# Nanobody variants against a Nocardia beta-sandwich protein

The target is an LtfC/p132/Gp6 beta-sandwich domain-containing protein from Nocardia.

Target sequence: MTIGHQPLVDALVLVTGQDFIHEIVMPPGETVPAGTTCALVIYDRAGDIAAEWPATVTSNAIGWDVDAAVADTINIPATYRIYVHYSDGADFCWYRGHVVRD

Starting nanobody, numbered sequentially along the chain: QVQLVESGGGLVQAGGSLRLSCAASGFTFSRYSMAWFRRAPGKEREFVAYIGGITGYKEYTDSVKGRFTISRDHAKNTVSLQMNSLRPEDTAVYYCAKITSGSYRSSDYWGQGTRVTVSA

In silico complex, binder last:
Amino acid sequence: MTIGHQPLVDALVLVTGQDFIHEIVMPPGETVPAGTTCALVIYDRAGDIAAEWPATVTSNAIGWDVDAAVADTINIPATYRIYVHYSDGADFCWYRGHVVRD
Amino acid sequence: QVQLVESGGGLVQAGGSLRLSCAASGFTFSRYSMAWFRRAPGKEREFVAYIGGITGYKEYTDSVKGRFTISRDHAKNTVSLQMNSLRPEDTAVYYCAKITSGSYRSSDYWGQGTRVTVSA
Repeated sequence: MTIGHQPLVDALVLVTGQDFIHEIVMPPGETVPAGTTCALVIYDRAGDIAAEWPATVTSNAIGWDVDAAVADTINIPATYRIYVHYSDGADFCWYRGHVVRD
Repeated sequence: QVQLVESGGGLVQAGGSLRLSCAASGFTFSRYSMAWFRRAPGKEREFVAYIGGITGYKEYTDSVKGRFTISRDHAKNTVSLQMNSLRPEDTAVYYCAKITSGSYRSSDYWGQGTRVTVSA
């Protein structure tokens, strides 16, 4: 991990009726340490938590496969953050941004 | 090794209450989302309740909303399911699960289950 990591700002796209399937793949030569957990947290217009979607974490990737019926419940406007928790207790926000419904 | 041991099941009259408990070991409990599933006689396992590992966000299947409450105790490494206003259709074997999949309606880590029977 780099010290002073700032989250990447990017839109999270949800398409009505479509599963949310996404994967963050590690750059060549980098791995996700064993024991790492990750979740995508969605906040509603008021800033309250509207969802927490746990990820599948492997040595080289972090991924989601959220059923469309679940993803369709998210009301816009919303924001999100992707949190990564390492086994040594280090916690980072890797991504944040707005949720866009397409 | 991941171990999940459910307890607290039993026979109860409709309208009654039970509290299920799940003792977890073999992993860093506080970092993982946890869930309860159930299997009624002749039916497939279904999702009941979820508690998020990062924020503690709680989610319930529609049929139990307002009656069931999931909670966790990090000091005891336990997940609990408080079940109120029980109905005969809640009769099932209840399973505790460690969630490790981005499709959180499934898991490879299950307990042995605890039986809940609700009589009319």

All structures and binding effects described here are computed predictions, not measurements.

1. Up, down or flat: where does predicted binding go with the nanobody edits G52D and G53D? Far down. In CDR2 of the starting baseline, Gly52 grazes the target's Glu52, and Gly53 hydrogen-bonds to it through the backbone. The candidate has no reliable bound model, plausibly because the aspartates bring bulk and negative charge next to that glutamate.

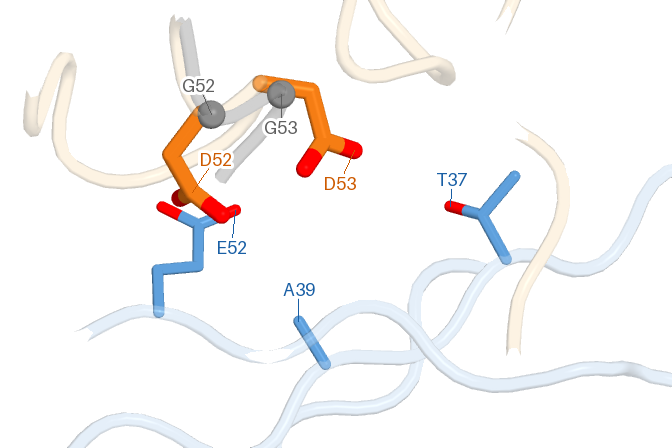
G52D and G53D laid onto the earlier pose, with old side chains gray, new ones orange and the target's Thr37, Ala39 and Glu52 blue. These views use one predicted model apiece and draw its polar contacts as dashes; the discussion ignores those that don't recur across predictions.

2. How does Y104R rate for predicted binding? Very harmful, most likely. Tyr104 in CDR3 only brushes the target's Trp53 and Val70, yet with arginine the nanobody cannot be placed confidently. A charge may suit those nonpolar neighbors poorly, though such light contacts hardly explain so large a drop.

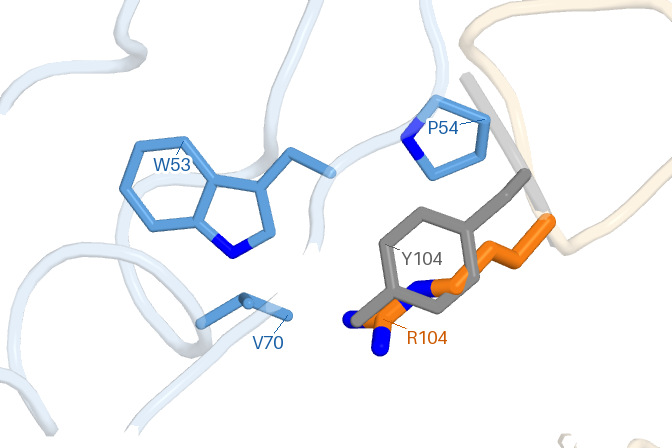
Y104R beside the target's Trp53, Pro54 and Val70.

3. Would G53Y with G102S be a gain or a loss for modelled binding? A gain, and the pair enters the baseline. Tyr53 retains the backbone bond to the target's Glu52, rests against Ala39 and His85, and hydrogen-bonds to Thr37, His85 and the Cys38 backbone. A ring tipped with a hydroxyl seems suited to this partly polar patch. The binder's Ser102 keeps bonds to the target's Thr56 and Asp65 and adds contact with Trp64, so either edit could contribute.

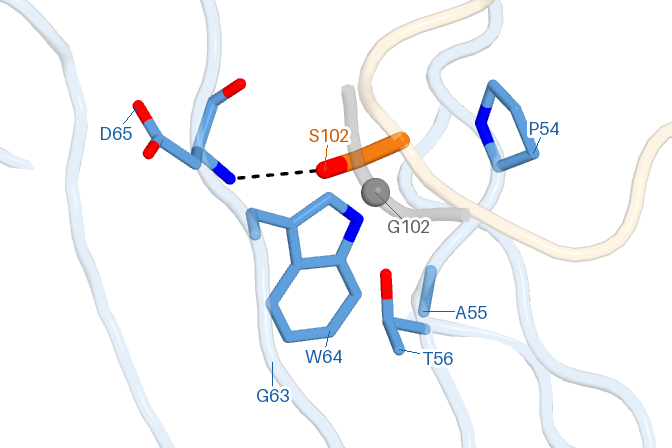
G102S near the target's Thr56, Trp64 and Asp65.

4. S103R: keep or toss? Keep; predicted binding improves, and the edit carries forward. The binder's Ser103 has no lasting contact, whereas Arg103 forms salt bridges with the target's Asp19, Asp65 and Asp67 and bonds to the Asp65 backbone. A long, positive side chain probably complements this acidic cluster. Nearby, the binder's Ser101 and Ser102 release the target's Thr56, and Ser102 gains a backbone bond to the target's Pro54.

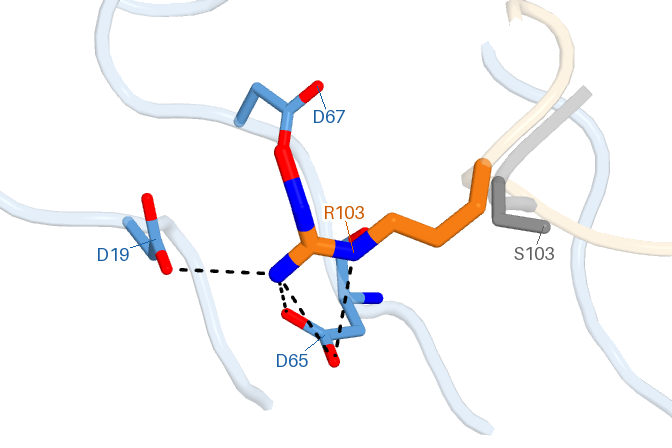
S103R with the target's Asp19, Asp65 and Asp67.

5. Can Y53I with R103N out-bind the baseline? No, it is predicted to fall far short, and no convincing complex emerges. Isoleucine cannot reproduce the side-chain hydrogen bonds of the binder's Tyr53, while asparagine lacks arginine's reach and charge at the target's aspartates. Either loss could matter.

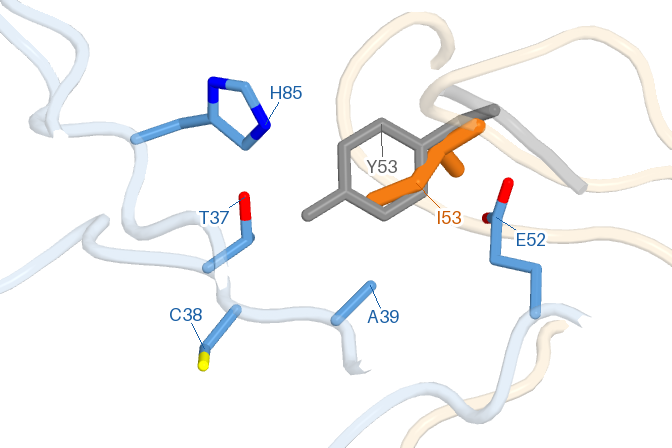
Y53I near the target's Thr37, Cys38, Ala39 and His85.

6. Where does I54R with S102I belong: stronger binder, weaker binder or no change? Much weaker, by prediction. The binder's Ile54 nestles among the target's Ala39, Val41, Glu52, Tyr83 and His85, while its Ser102 lies close to the target's backbone. Arginine may put charge in a largely nonpolar spot, and isoleucine may crowd that backbone, but there is no dependable pose to check.

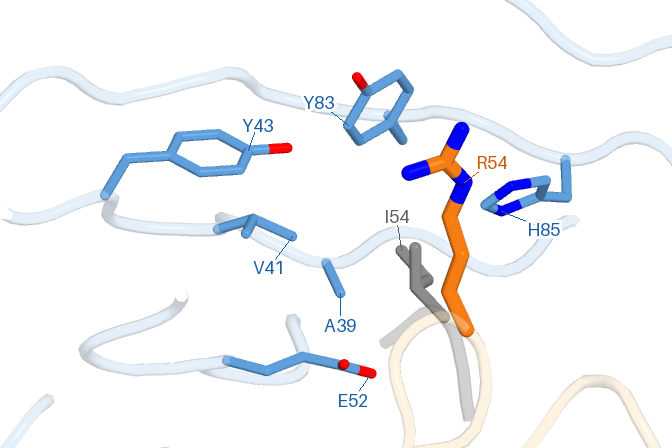
I54R laid onto the earlier pose, among the target's Ala39, Val41, Tyr83 and His85.

7. Do A52G's reverse, G52A, and the edit S102G send computed binding up, down or nowhere? Far up, and both join the baseline. Ala52 sets a methyl group against the target's Glu52, which glycine scarcely reaches. Gly102 restores backbone bonding to the target's Thr56 and pairs with the Asp65 backbone. The binder's Tyr104 and Arg105 now meet the target's Trp53 and Val70, respectively, although some CDR2 packing lapses. Both loops may fit better, and the edits share the credit.

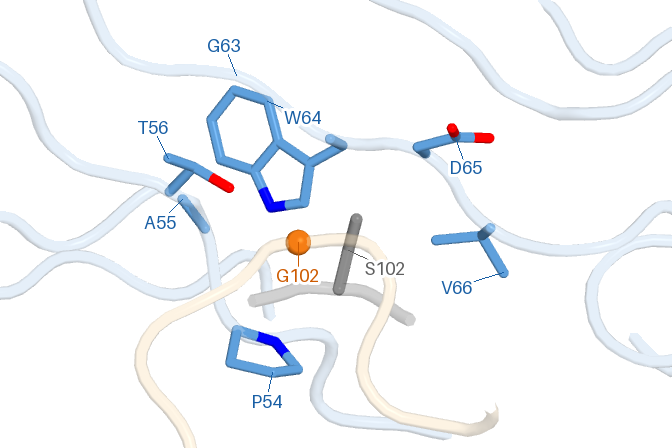
S102G alongside the target's Pro54, Thr56, Trp64 and Asp65.

8. How would you rate Y53S with R103N for predicted binding? Harmful, most likely. Ser53 hydrogen-bonds to the target's Glu52 but gives up tyrosine's contacts with Thr37, Cys38, Ala39 and His85. The binder's Arg31 also loses its bond to Thr37. Asn103 leans on the target's Asp65, which is all Arg103 steadily does in this baseline, so the visible losses point tentatively to Y53S.

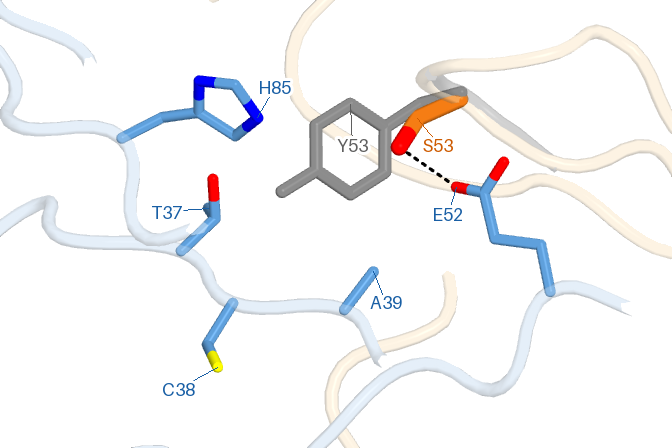
Y53S with the target's Thr37, Ala39, Glu52 and His85.

9. Is R31E with G102T a gain or a loss? A large predicted loss, leaving no trustworthy pose. Arg31 in CDR1 forms a salt bridge with the target's Asp91 and also contacts Thr37, His85 and Tyr86. Glutamate could repel Asp91, and branched threonine could obstruct the close approach that the binder's Gly102 allows.

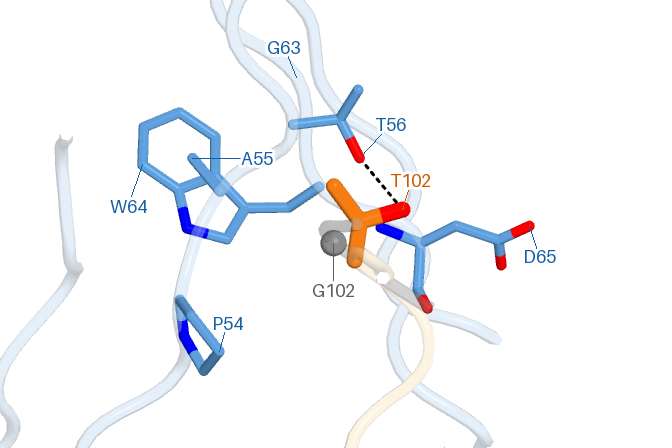
G102T near the target's Thr56, Trp64 and Asp65.

10. Y32Q with R103K: keep or toss? Toss; modelled binding worsens sharply. The binder's Tyr32 lies against the target's Thr37, which Gln32 hardly reaches. Lys103 forms salt bridges with the target's Asp65 and Asp67, yet these do not rescue the candidate. The missing aromatic ring may be costly, though the pair does not isolate it.

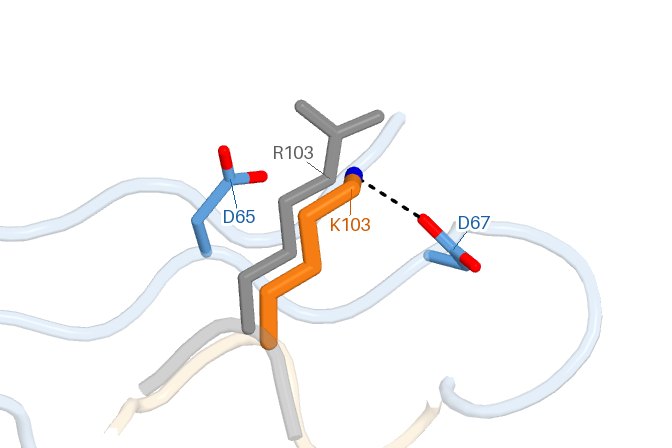
R103K beside the target's Asp65 and Asp67.

11. Can A52Y beat the baseline in predicted binding? No, it falls far short, with no credible placement on the target. The binder's Ala52 fits against the target's Glu52, and the likely explanation is that a space suited to a methyl group cannot take a ring.

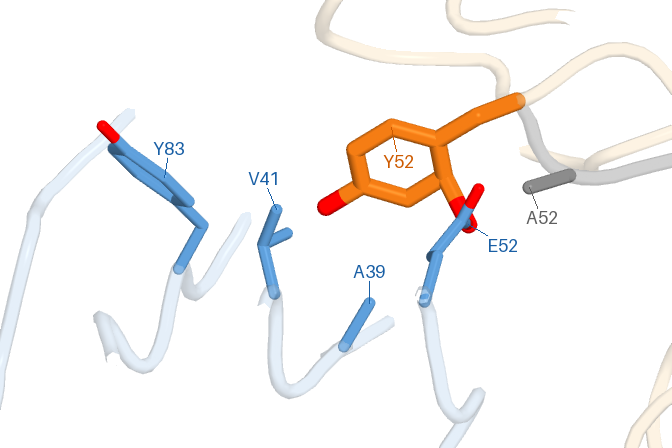
A52Y with the target's Ala39, Val41, Glu52 and Tyr83.

12. Stronger, weaker or unchanged: which bin takes I54K with T55N? Much weaker, as computed, and the bound arrangement is uncertain. In the baseline, Ile54 touches the target's Tyr83 and His85, Thr55 touches its Val41 and Ile49, and both hydrogen-bond to its Glu52. Lysine and asparagine probably serve the nonpolar parts of this surface poorly.

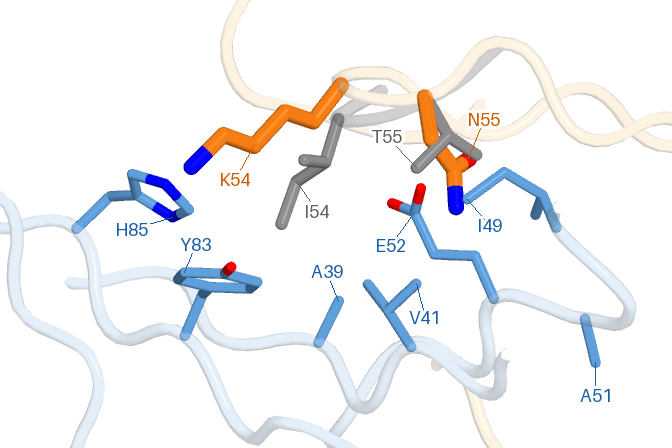
I54K and T55N laid onto the earlier pose, near the target's Val41, Ile49, Glu52 and Tyr83.

13. With R31P and E59N, is expected binding up, down or flat? Steeply down, with no reliable complex. Proline cannot keep arginine's salt bridge to the target's Asp91 and may distort CDR1. The binder's Glu59 only skims the target's Trp53 and Val70, making R31P the likelier cause, though an unproven one.

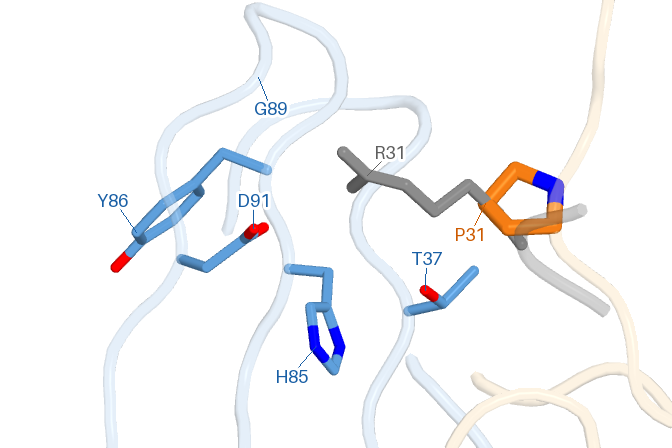
R31P laid onto the earlier pose, by the target's Thr37, His85, Tyr86 and Asp91.

14. What rating does S33A with R103S earn for modelled binding? Harmful, most likely. Ala33 loses serine's faint contact with the target's Glu52 and Pro54. Ser103 still touches the target's Asp65, but the binder's Arg105 leaves the target's Val70. Removing positive charge near the aspartates may hurt, consistent with candidate 4.

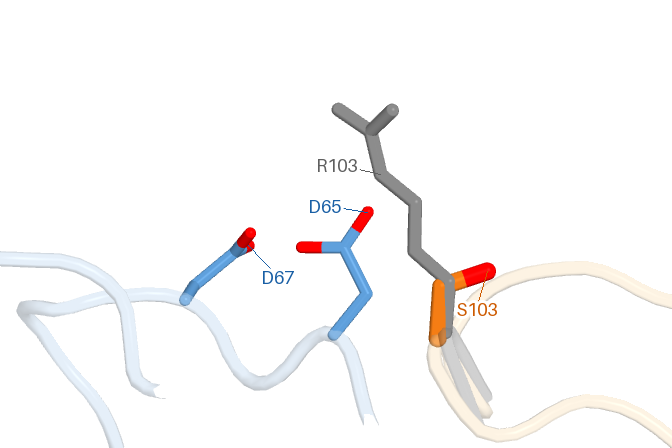
R103S beside the target's Asp65 and Asp67.

15. Would A52G with Y53L bring a gain or a loss? A large loss in predicted binding. Gly52 has little contact with the target's Glu52. Leu53 still covers the target's Ala39 and His85 but lacks tyrosine's side-chain hydrogen bonds, and the binder's Tyr57 loses its bond to the target's Ala50. New packing elsewhere apparently cannot compensate.

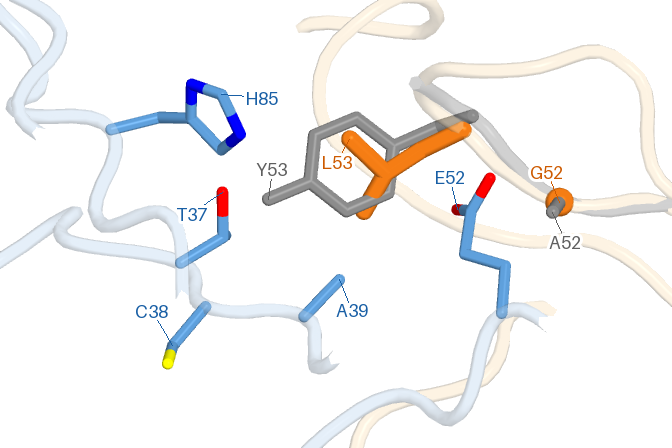
Y53L and A52G with the target's Thr37, Ala39, Glu52 and His85.

16. Should Y53K with G102R be kept or tossed? Tossed; computed binding is far worse, and the nanobody finds no convincing position. Lysine removes the ring and hydroxyl that engage the target's Thr37 and His85 patch. Arginine adds bulk where glycine approaches the target's Thr56 and Asp65, so both loops may suffer.

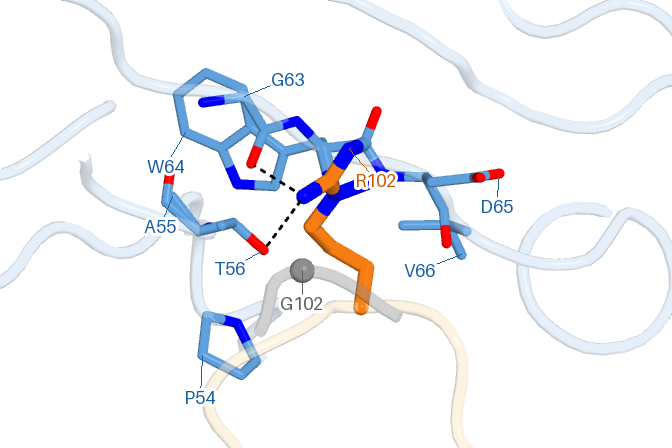
G102R near the target's Thr56, Trp64, Asp65 and Val66.

17. Can I54L with G102R out-bind the baseline? No, the prediction puts it far behind. Leu54 preserves most of isoleucine's contacts. Arg102 keeps glycine's backbone bonds and adds packing and a salt bridge to the target's Glu23. The binder's Arg31 and Arg105 do let go of the target's Thr37 and Val70, but the contacts do not readily explain a drop this large.

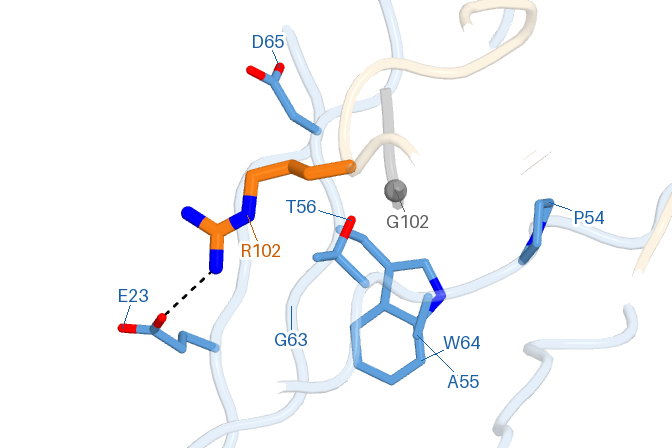
G102R with the target's Glu23, Thr56, Trp64 and Asp65.

18. Does S33Y with A52H sort as stronger, weaker or unchanged? Much weaker in the prediction, without a dependable pose. The binder's Ser33 and Ala52 are both small residues next to the target's Glu52. Rings probably overcrowd this area, as A52Y also suggests.

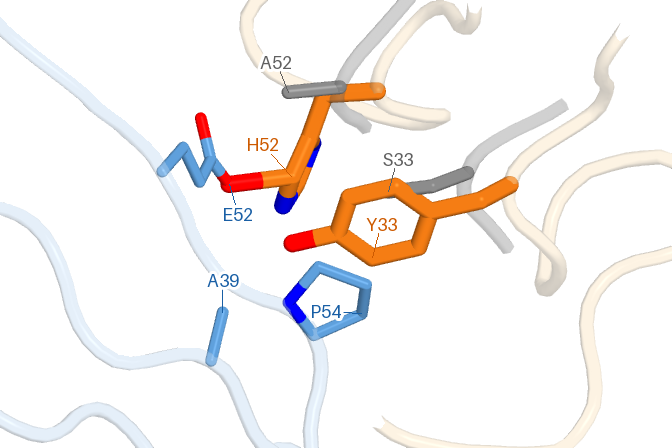
S33Y and A52H near the target's Ala39, Glu52 and Pro54.

19. Up, down or flat: how do Y50R and I54E move predicted binding? Far down. Arg50 keeps the bond to the target's Glu52 backbone but loses tyrosine's packing against Pro54. Glu54 occupies isoleucine's site and even hydrogen-bonds to the target's His85, yet an acid partly buried beside Glu52 may be costly. The binder's Arg31 and Tyr53 also lose backbone bonds.

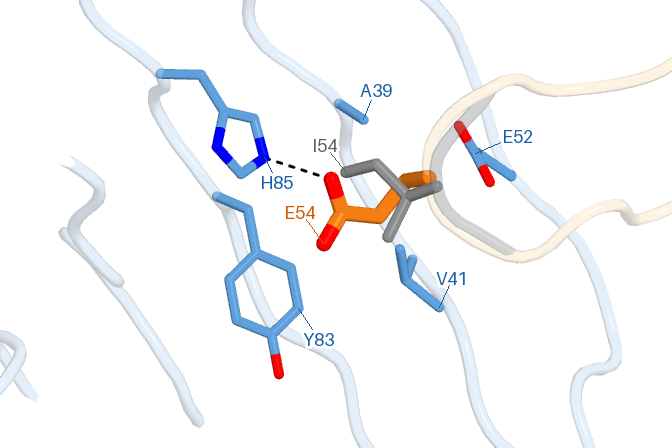
I54E among the target's Ala39, Val41, Glu52, Tyr83 and His85.

The best design overall is candidate 7, which carries G52A, G53Y and S103R and is predicted to bind far better than the start.

Its sequence: QVQLVESGGGLVQAGGSLRLSCAASGFTFSRYSMAWFRRAPGKEREFVAYIAYITGYKEYTDSVKGRFTISRDHAKNTVSLQMNSLRPEDTAVYYCAKITSGRYRSSDYWGQGTRVTVSA

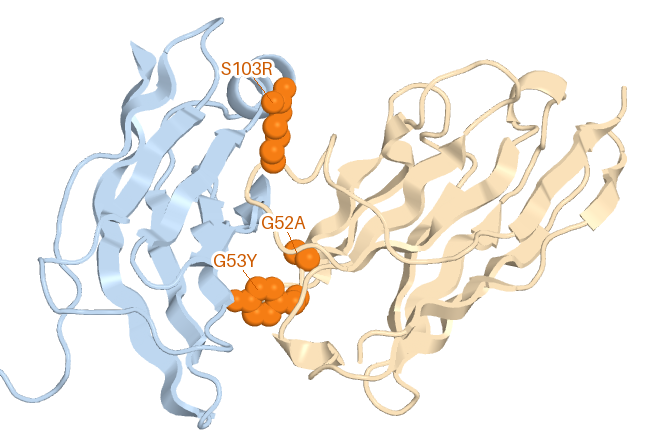
The final complex, with the target pale blue, the binder pale orange and side chains that differ from the start as orange spheres.

The predictions favor a CDR2 that fits closely around the target's Glu52. On the binder, that means small Ala52, Tyr53 for combined packing and hydrogen bonding, nonpolar Ile54, and Thr55 with both a methyl and a hydroxyl. Its Tyr50 and Tyr57 flank these and bond to the target's backbone. In CDR1, the favored residues are positive Arg31 near the target's Asp91 and aromatic Tyr32 against its Thr37.

In CDR3, the predictions favor a very small residue at 102, with glycine in the best design, Arg103 facing the target's aspartates, and Tyr104 against its Trp53 and Pro54. They disfavor rings at binder position 52, acids at 52 to 54, positive charge at 53, 54 or 104, and bulk at 102. Only S103R, Y104R and A52Y are tested alone, so the other preferences rest on paired edits and modelled contacts.